# Reading a minibinder's interface, mutant by mutant

The starting design is a helical minibinder of 85 residues that rests on a largely helical, hydrophobic surface of a retrotransposon gag domain-containing protein from Phanerochaete carnosa.

Target sequence: MAENQDSAALLNGSAMKPDAFDGTKSKYIAWKTQMKLYVVTQRKRLPEQFDRVLMILSYMKGGHAGEYVATFMKKYDADENSVIQTTKTLWEDLDRHFLIDEQAKAYDRLQAMQMGALSAQEFFSKFELCAFQANIHDFEAHFQELKSLLEKALRADIIRLLNIVGETHSPSGKDNSNLGSSRHKVHHEHRLA

Starting design: SLNSGFSAEEVRAIAKLVALLGKQRAEDNGSEHLVKAIDEFIKELEDSKSVREIVDVLEKYATKKSLNAVEQYFFYKLKQFVESL

Here is the predicted structure of the unmutated complex.
Amino acid sequence: MAENQDSAALLNGSAMKPDAFDGTKSKYIAWKTQMKLYVVTQRKRLPEQFDRVLMILSYMKGGHAGEYVATFMKKYDADENSVIQTTKTLWEDLDRHFLIDEQAKAYDRLQAMQMGALSAQEFFSKFELCAFQANIHDFEAHFQELKSLLEKALRADIIRLLNIVGETHSPSGKDNSNLGSSRHKVHHEHRLA
Amino acid sequence: SLNSGFSAEEVRAIAKLVALLGKQRAEDNGSEHLVKAIDEFIKELEDSKSVREIVDVLEKYATKKSLNAVEQYFFYKLKQFVESL
Repeated sequence: MAENQDSAALLNGSAMKPDAFDGTKSKYIAWKTQMKLYVVTQRKRLPEQFDRVLMILSYMKGGHAGEYVATFMKKYDADENSVIQTTKTLWEDLDRHFLIDEQAKAYDRLQAMQMGALSAQEFFSKFELCAFQANIHDFEAHFQELKSLLEKALRADIIRLLNIVGETHSPSGKDNSNLGSSRHKVHHEHRLA
Repeated sequence: SLNSGFSAEEVRAIAKLVALLGKQRAEDNGSEHLVKAIDEFIKELEDSKSVREIVDVLEKYATKKSLNAVEQYFFYKLKQFVESL
């Protein structure tokens, strides 16, 4: 037996090796923690990021986890470069699929916060802290994108952009009741990356 | 801000542009209550004659009790942005 295998056995005894993940969302965080630790113990054997991605996927069996892997491999078969290549990007995508109730519950708690007697500044300082602690960053990212666009615009460009956006949402020539303003693209603000 | 000196009319146009872009995102996300609140805000914004009045309308919506905290936060961030102009 190789001496490296014996060293890995010390770090990766039976208690360190993660169980297979079947997509049960209540078990995701515990599995992710165990899986991340296991990847660290295996990094010498798996120096390439994509091999680490494949190892993580190999612990995803059955249920929605198995479906995720099946979809991944279908994309890979069509174009090897179309799939996630790094563990960082893989964990971000797995979080979007399997971090459900804790972020949804945190989002519901944010929605339920009440200003009460607090000033708006005091209240939204607490709101932002709760959002950061729950790893909810969607609100700030949206405004940073808009701020970046406006900082690059000349004044004439701002007016032109306003006319373009206004025509998309404006009922000019017709009343507002006839516009299909509820045309939903299937994005749910409650599900964060 | 390096672009200080915007007129009240320019500030109103910028606030309306950001609100309309936020409305599009809210529509895409199915946030119908926020969509309605932004439409109401824009109507009140059109009557504003000064930057102070624009900020006051934003404060009104950032503290509006019929909105939940996430909806109020949109207006709070827009208020901070307008104040930074």

On the binder's fourth helix, A69, V70, Q72, Y73 and Y76 cover a target patch built around F123, F124, F127 and F139. From the binder's first helix, V18 and L21 meet the target's L146, while R25 reaches the target's H142. Every structure and outcome here is computed, not measured. Each mutant is compared with the parent sequence, meaning the best design so far.

## I14->P

What does proline do in place of the binder's I14? Predicted binding is essentially unchanged. From the first helix, isoleucine touches the target's L150 and I158. Proline keeps only L150, and in the shifted pose the binder's V70 leaves the target's L110. These contacts seem dispensable, but with nothing gained, I14 stays.

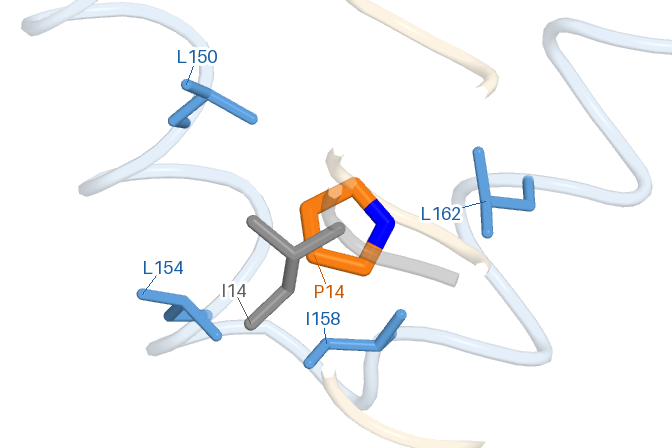
I14->P, with the old side chain in gray, the new one in orange, and target residues L150, L154, I158 and L162 in blue. Here and below, any dashes link polar atoms that lie close in one sampled model; only those that persist from model to model count as bonds in the text.

## F74->W

Does a larger ring at binder position 74 matter? It leaves predicted binding about the same. This fourth-helix phenylalanine has no lasting contact with the target, whereas tryptophan reaches the target's F143. As the pose adjusts, however, the binder's Y76 loses the target's A120. Gain and loss may cancel, and F74 is kept.

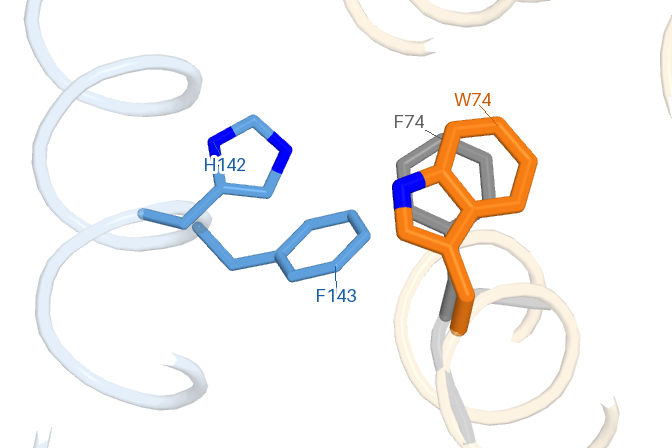
F74->W beside target residues H142 and F143.

## Q72->L

How does leucine fare in place of the binder's Q72? It is strongly disfavored by the calculation. Glutamine lies against the target's F124, which might seem a natural partner for leucine, yet the mutant cannot be placed reliably on the target. Glutamine's polar tip or slimmer stem may matter.

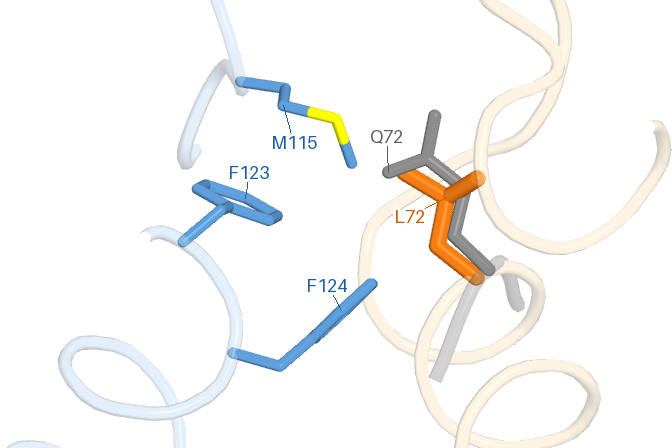
Q72->L laid onto the parent's pose, with target residues M115, F123 and F124.

## F81->L

And leucine farther along the fourth helix, at F81? Predicted binding is improved. Both side chains touch the target's L150, but the pose shifts and the binder's L21 gains the target's L149, while its V70 loses the target's L110. A smaller side chain may let the helices settle better against the target's leucines. F81->L joins the parent sequence.

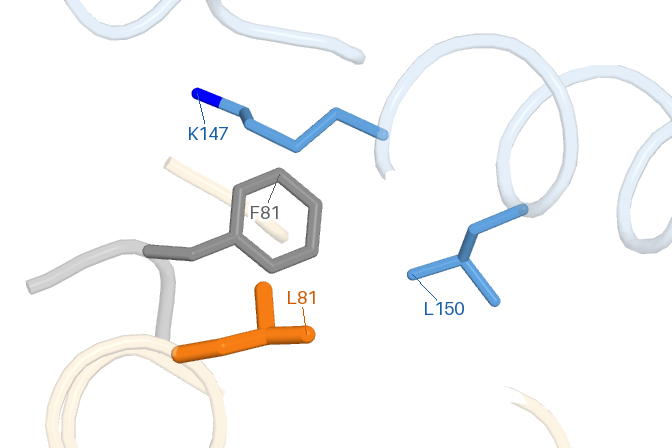
F81->L beside target residues K147 and L150.

## Q72->Y

What if the binder's Q72 becomes tyrosine? Predicted binding is sharply reduced. A ring could in principle stack on the target's F124, where glutamine rests, but no dependable pose emerges. With both leucine and tyrosine faring badly, this position appears to need something more specific than hydrophobic surface.

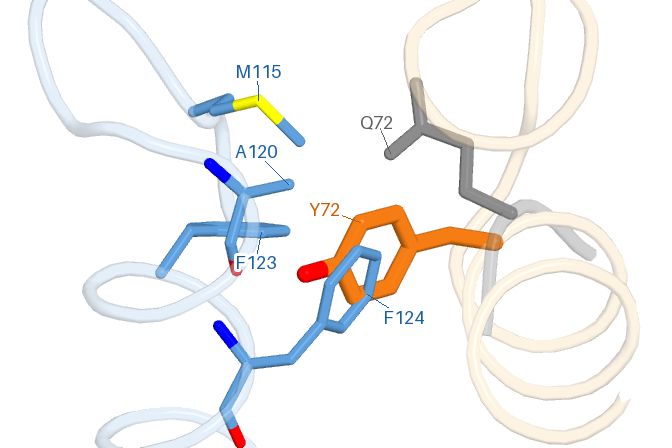
Q72->Y laid onto the parent's pose, with target residues M115, A120, F123 and F124.

## E10->W

What follows when the binder's E10, in the first helix, becomes tryptophan? The calculation strongly disfavors it. Glutamate makes no consistent target contact, while tryptophan finds the target's F127 in a different pose. In the parent, F127 meets the fourth helix, so the new contact may come at the expense of a better arrangement.

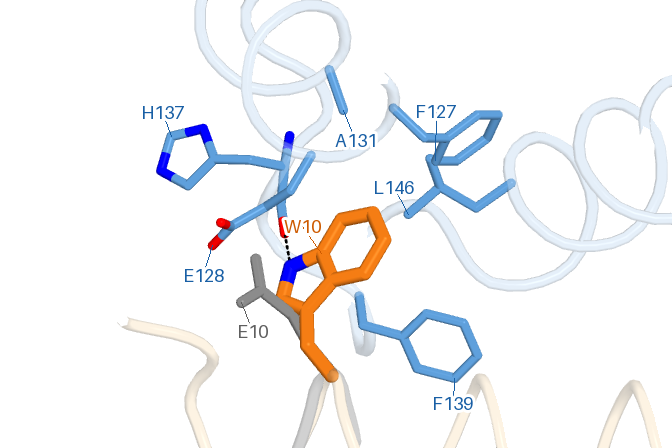
E10->W, with the old binder laid onto the new pose, near target residues including F127, E128 and F139.

## N68->T

How does threonine compare with the binder's N68, in the loop before the fourth helix? Predicted binding is greatly reduced. Asparagine rests against the target's Q111, which threonine only grazes. The pose shifts, costing the binder two contacts present in the current parent: A69's backbone hydrogen bond to Q111, and L17's contact with the target's L162. Threonine branches next to the backbone and may disturb the loop shape that positions A69.

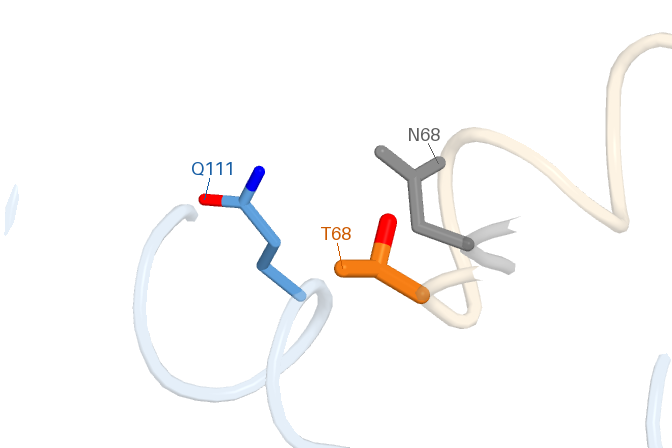
N68->T beside target residue Q111.

## Y76->I

What happens when the binder's Y76 trades its ring for isoleucine? This mutant is heavily disfavored by the calculation. Tyrosine spreads over the target's A120, Q121 and F124, whereas the mutant has no trustworthy placement. A shorter, branched side chain probably cannot cover the same surface.

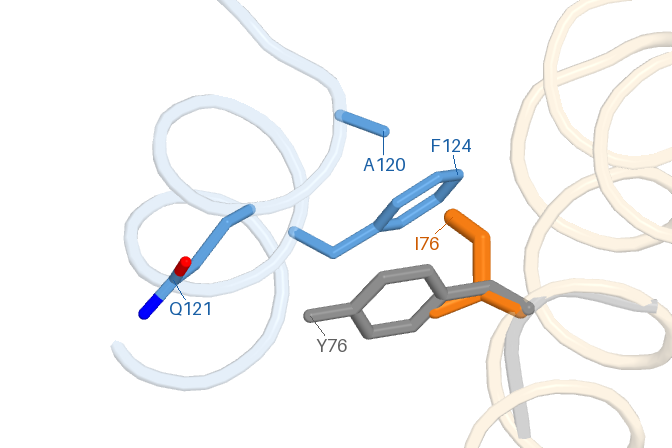
Y76->I laid onto the parent's pose, with target residues A120, Q121 and F124.

## A69->I

And isoleucine in place of the binder's A69? Predicted binding is severely reduced. Alanine nestles among the target's M113, F123 and F127, its backbone hydrogen-bonded to that of the target's Q111. With isoleucine, the position of the binder becomes uncertain. The likely reason is that such a close approach leaves little room for extra bulk.

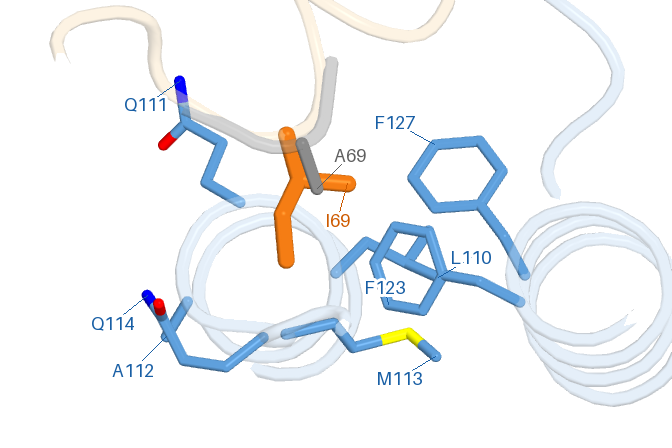
A69->I laid onto the parent's pose, among target residues including Q111, M113, F123 and F127.

## R25->F

What does phenylalanine do at the binder's R25? It brings a large reduction in predicted binding. Arginine both leans on the target's H142 and hydrogen-bonds to it. Phenylalanine cannot make that bond and finds no stable partner. The pose also shifts and the binder's A69 loses its backbone bond to the target's Q111, suggesting that the effect spreads across the interface.

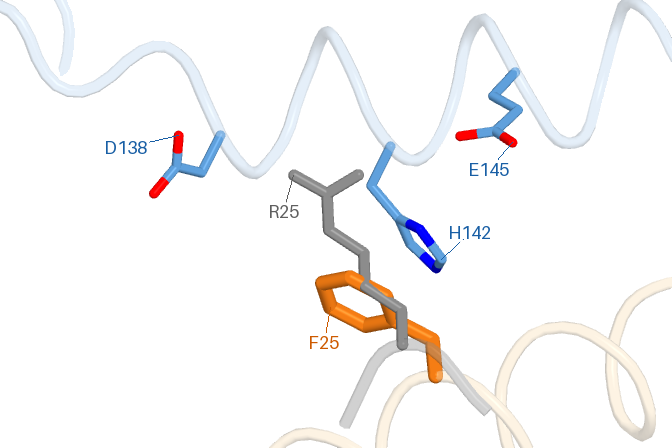
R25->F near target residues D138, H142 and E145.

## R25->Y

How about tyrosine at the same position? Predicted binding is reduced, though less steeply. Tyrosine touches the target's H142 without the hydrogen bond. In the shifted pose, the binder's G5, F6 and E10 all engage the target's R155, but its L21 and L81 let go of the target's L149 and L150. Neither ring appears to replace arginine's long, charged reach.

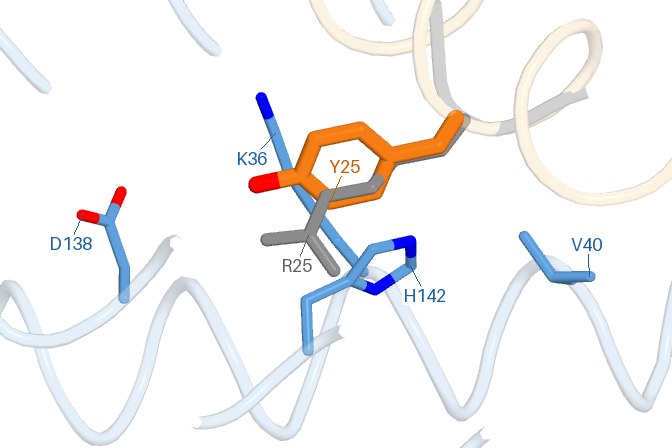
R25->Y, with the old binder laid onto the new pose, near target residues K36, V40, D138 and H142.

## N3->D

Does it matter if the binder's N3 becomes aspartate? The mutation is disfavored by the calculation. It adds a negative charge to the N-terminal loop, but neither side chain holds a contact with the target, so the contacts do not explain the result.

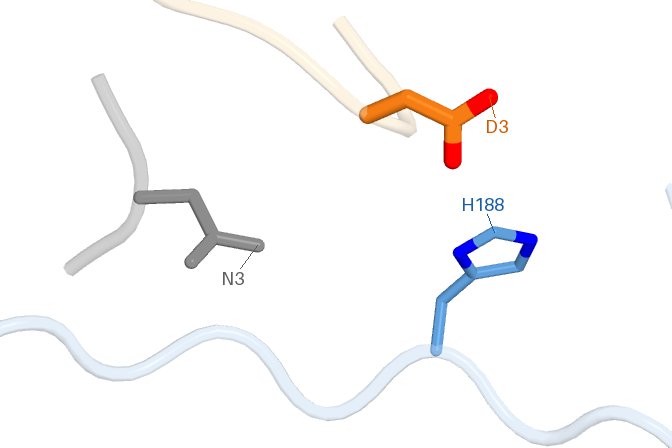
N3->D, with the old binder laid onto the new pose, near target residue H188.

## Y73->R

What does arginine offer in place of the binder's Y73? Predicted binding is drastically reduced. Tyrosine lies against the target's F124, F127, E128 and F139, and hydrogen-bonds to E128. Arginine might pair with that glutamate, but no convincing complex results. The site seems to need an aromatic body as well as a polar tip.

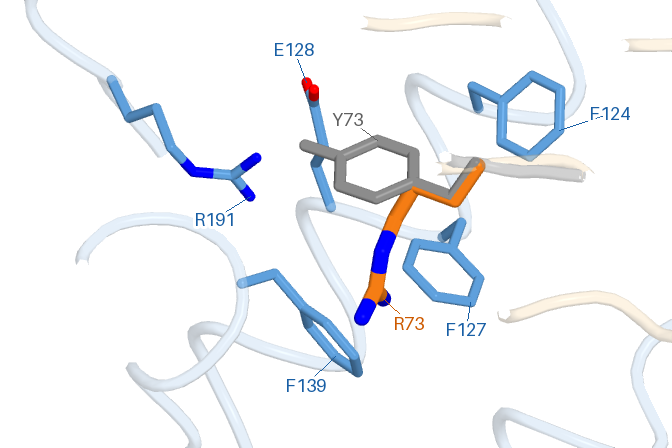
Y73->R laid onto the parent's pose, with target residues F124, F127, E128, F139 and R191.

## L21->K

What happens when lysine replaces the binder's L21 in the first helix? The calculation favors it. Lysine keeps leucine's contacts with the target's L146 and L149 and adds a salt bridge to the target's E145. As the pose shifts, the binder's L81 gains the target's L146 and K147, and its L85 gains the target's L150, though its L17 loses the target's L162. Lysine plausibly suits the edge of a hydrophobic patch, with its carbon chain against the leucines and its charge beyond them. L21->K is carried forward with F81->L.

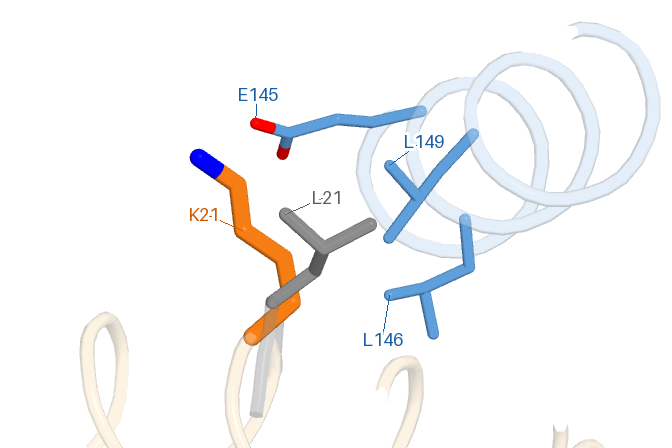
L21->K beside target residues E145, L146 and L149.

## V18->L

One helical turn away, what does leucine do at the binder's V18? Predicted binding is improved. Valine touches only the target's L146, while the longer leucine also reaches L149 and L150, probably filling space that valine leaves open. Meanwhile the binder's R25 exchanges its hydrogen bond to the target's H142 for a salt bridge with the target's D138 and a hydrogen bond to that residue's backbone. V18->L enters the parent sequence.

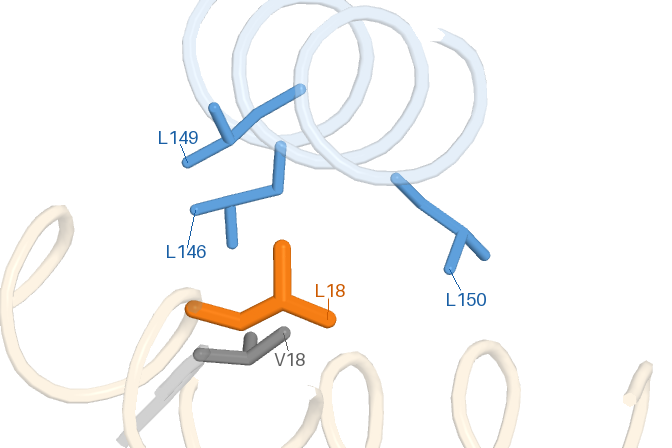
V18->L beside target residues L146, L149 and L150.

## Y73->K

How does lysine fare at the binder's Y73? It is strongly disfavored by the calculation. Tyrosine joins the target's F124, F127 and F139 while bonding to its E128, and with lysine no reliable pose is found. As with arginine, a flexible positive side chain appears to be a poor substitute for a ring among rings.

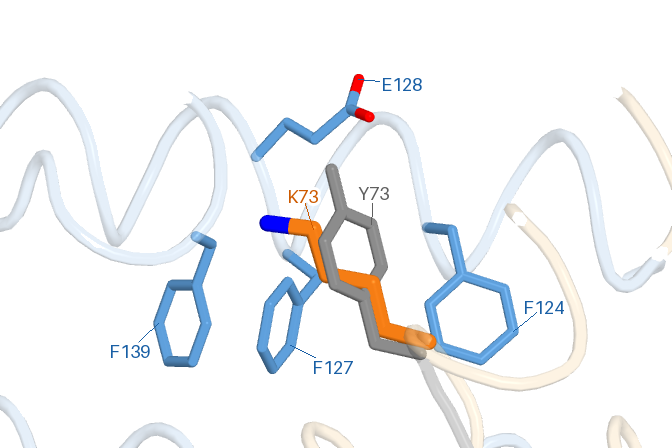
Y73->K laid onto the parent's pose, with target residues F124, F127, E128 and F139.

## V18->L/L21->K/F81->L

The best design of the series carries V18->L/L21->K/F81->L. Its predicted binding is greatly improved over the start, and its interface is modelled with confidence.

Final design: SLNSGFSAEEVRAIAKLLALKGKQRAEDNGSEHLVKAIDEFIKELEDSKSVREIVDVLEKYATKKSLNAVEQYFFYKLKQLVESL

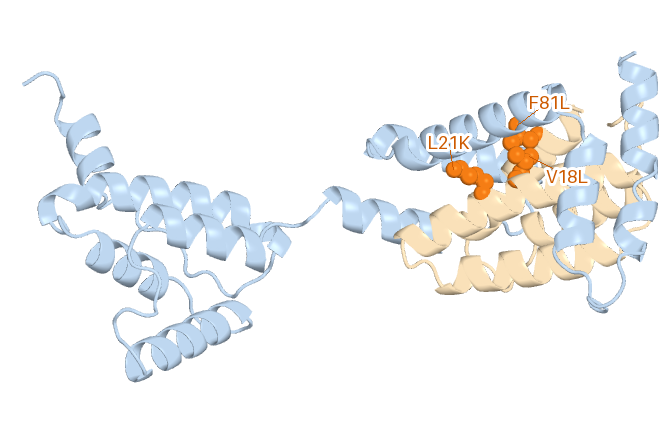
The whole final complex, with the target in pale blue, the binder in pale orange, and the side chains of V18->L/L21->K/F81->L as orange spheres.

So what does this target want from a binder? At its aromatic patch, the predictions favor a close-fitting fourth helix: small A69, hydrophobic V70, glutamine at 72, and tyrosines at 73 and 76, with N68 leading in. Over the target's L146, L149 and L150, they favor leucine at binder positions 18 and 81 and lysine at 21. That lysine keeps its hydrophobic contacts in the final model but not its salt bridge, so charge pairing may not be its whole value. Near the target's D138 and H142, they favor arginine at binder position 25.

The predictions argue against added bulk at binder position 69, threonine at 68, leucine or tyrosine at 72, a positive charge in place of the ring at 73, and isoleucine at 76. They also disfavor phenylalanine or tyrosine at 25, tryptophan at 10 and aspartate at 3. Those last two show that a position with no regular target contact is not necessarily free to change.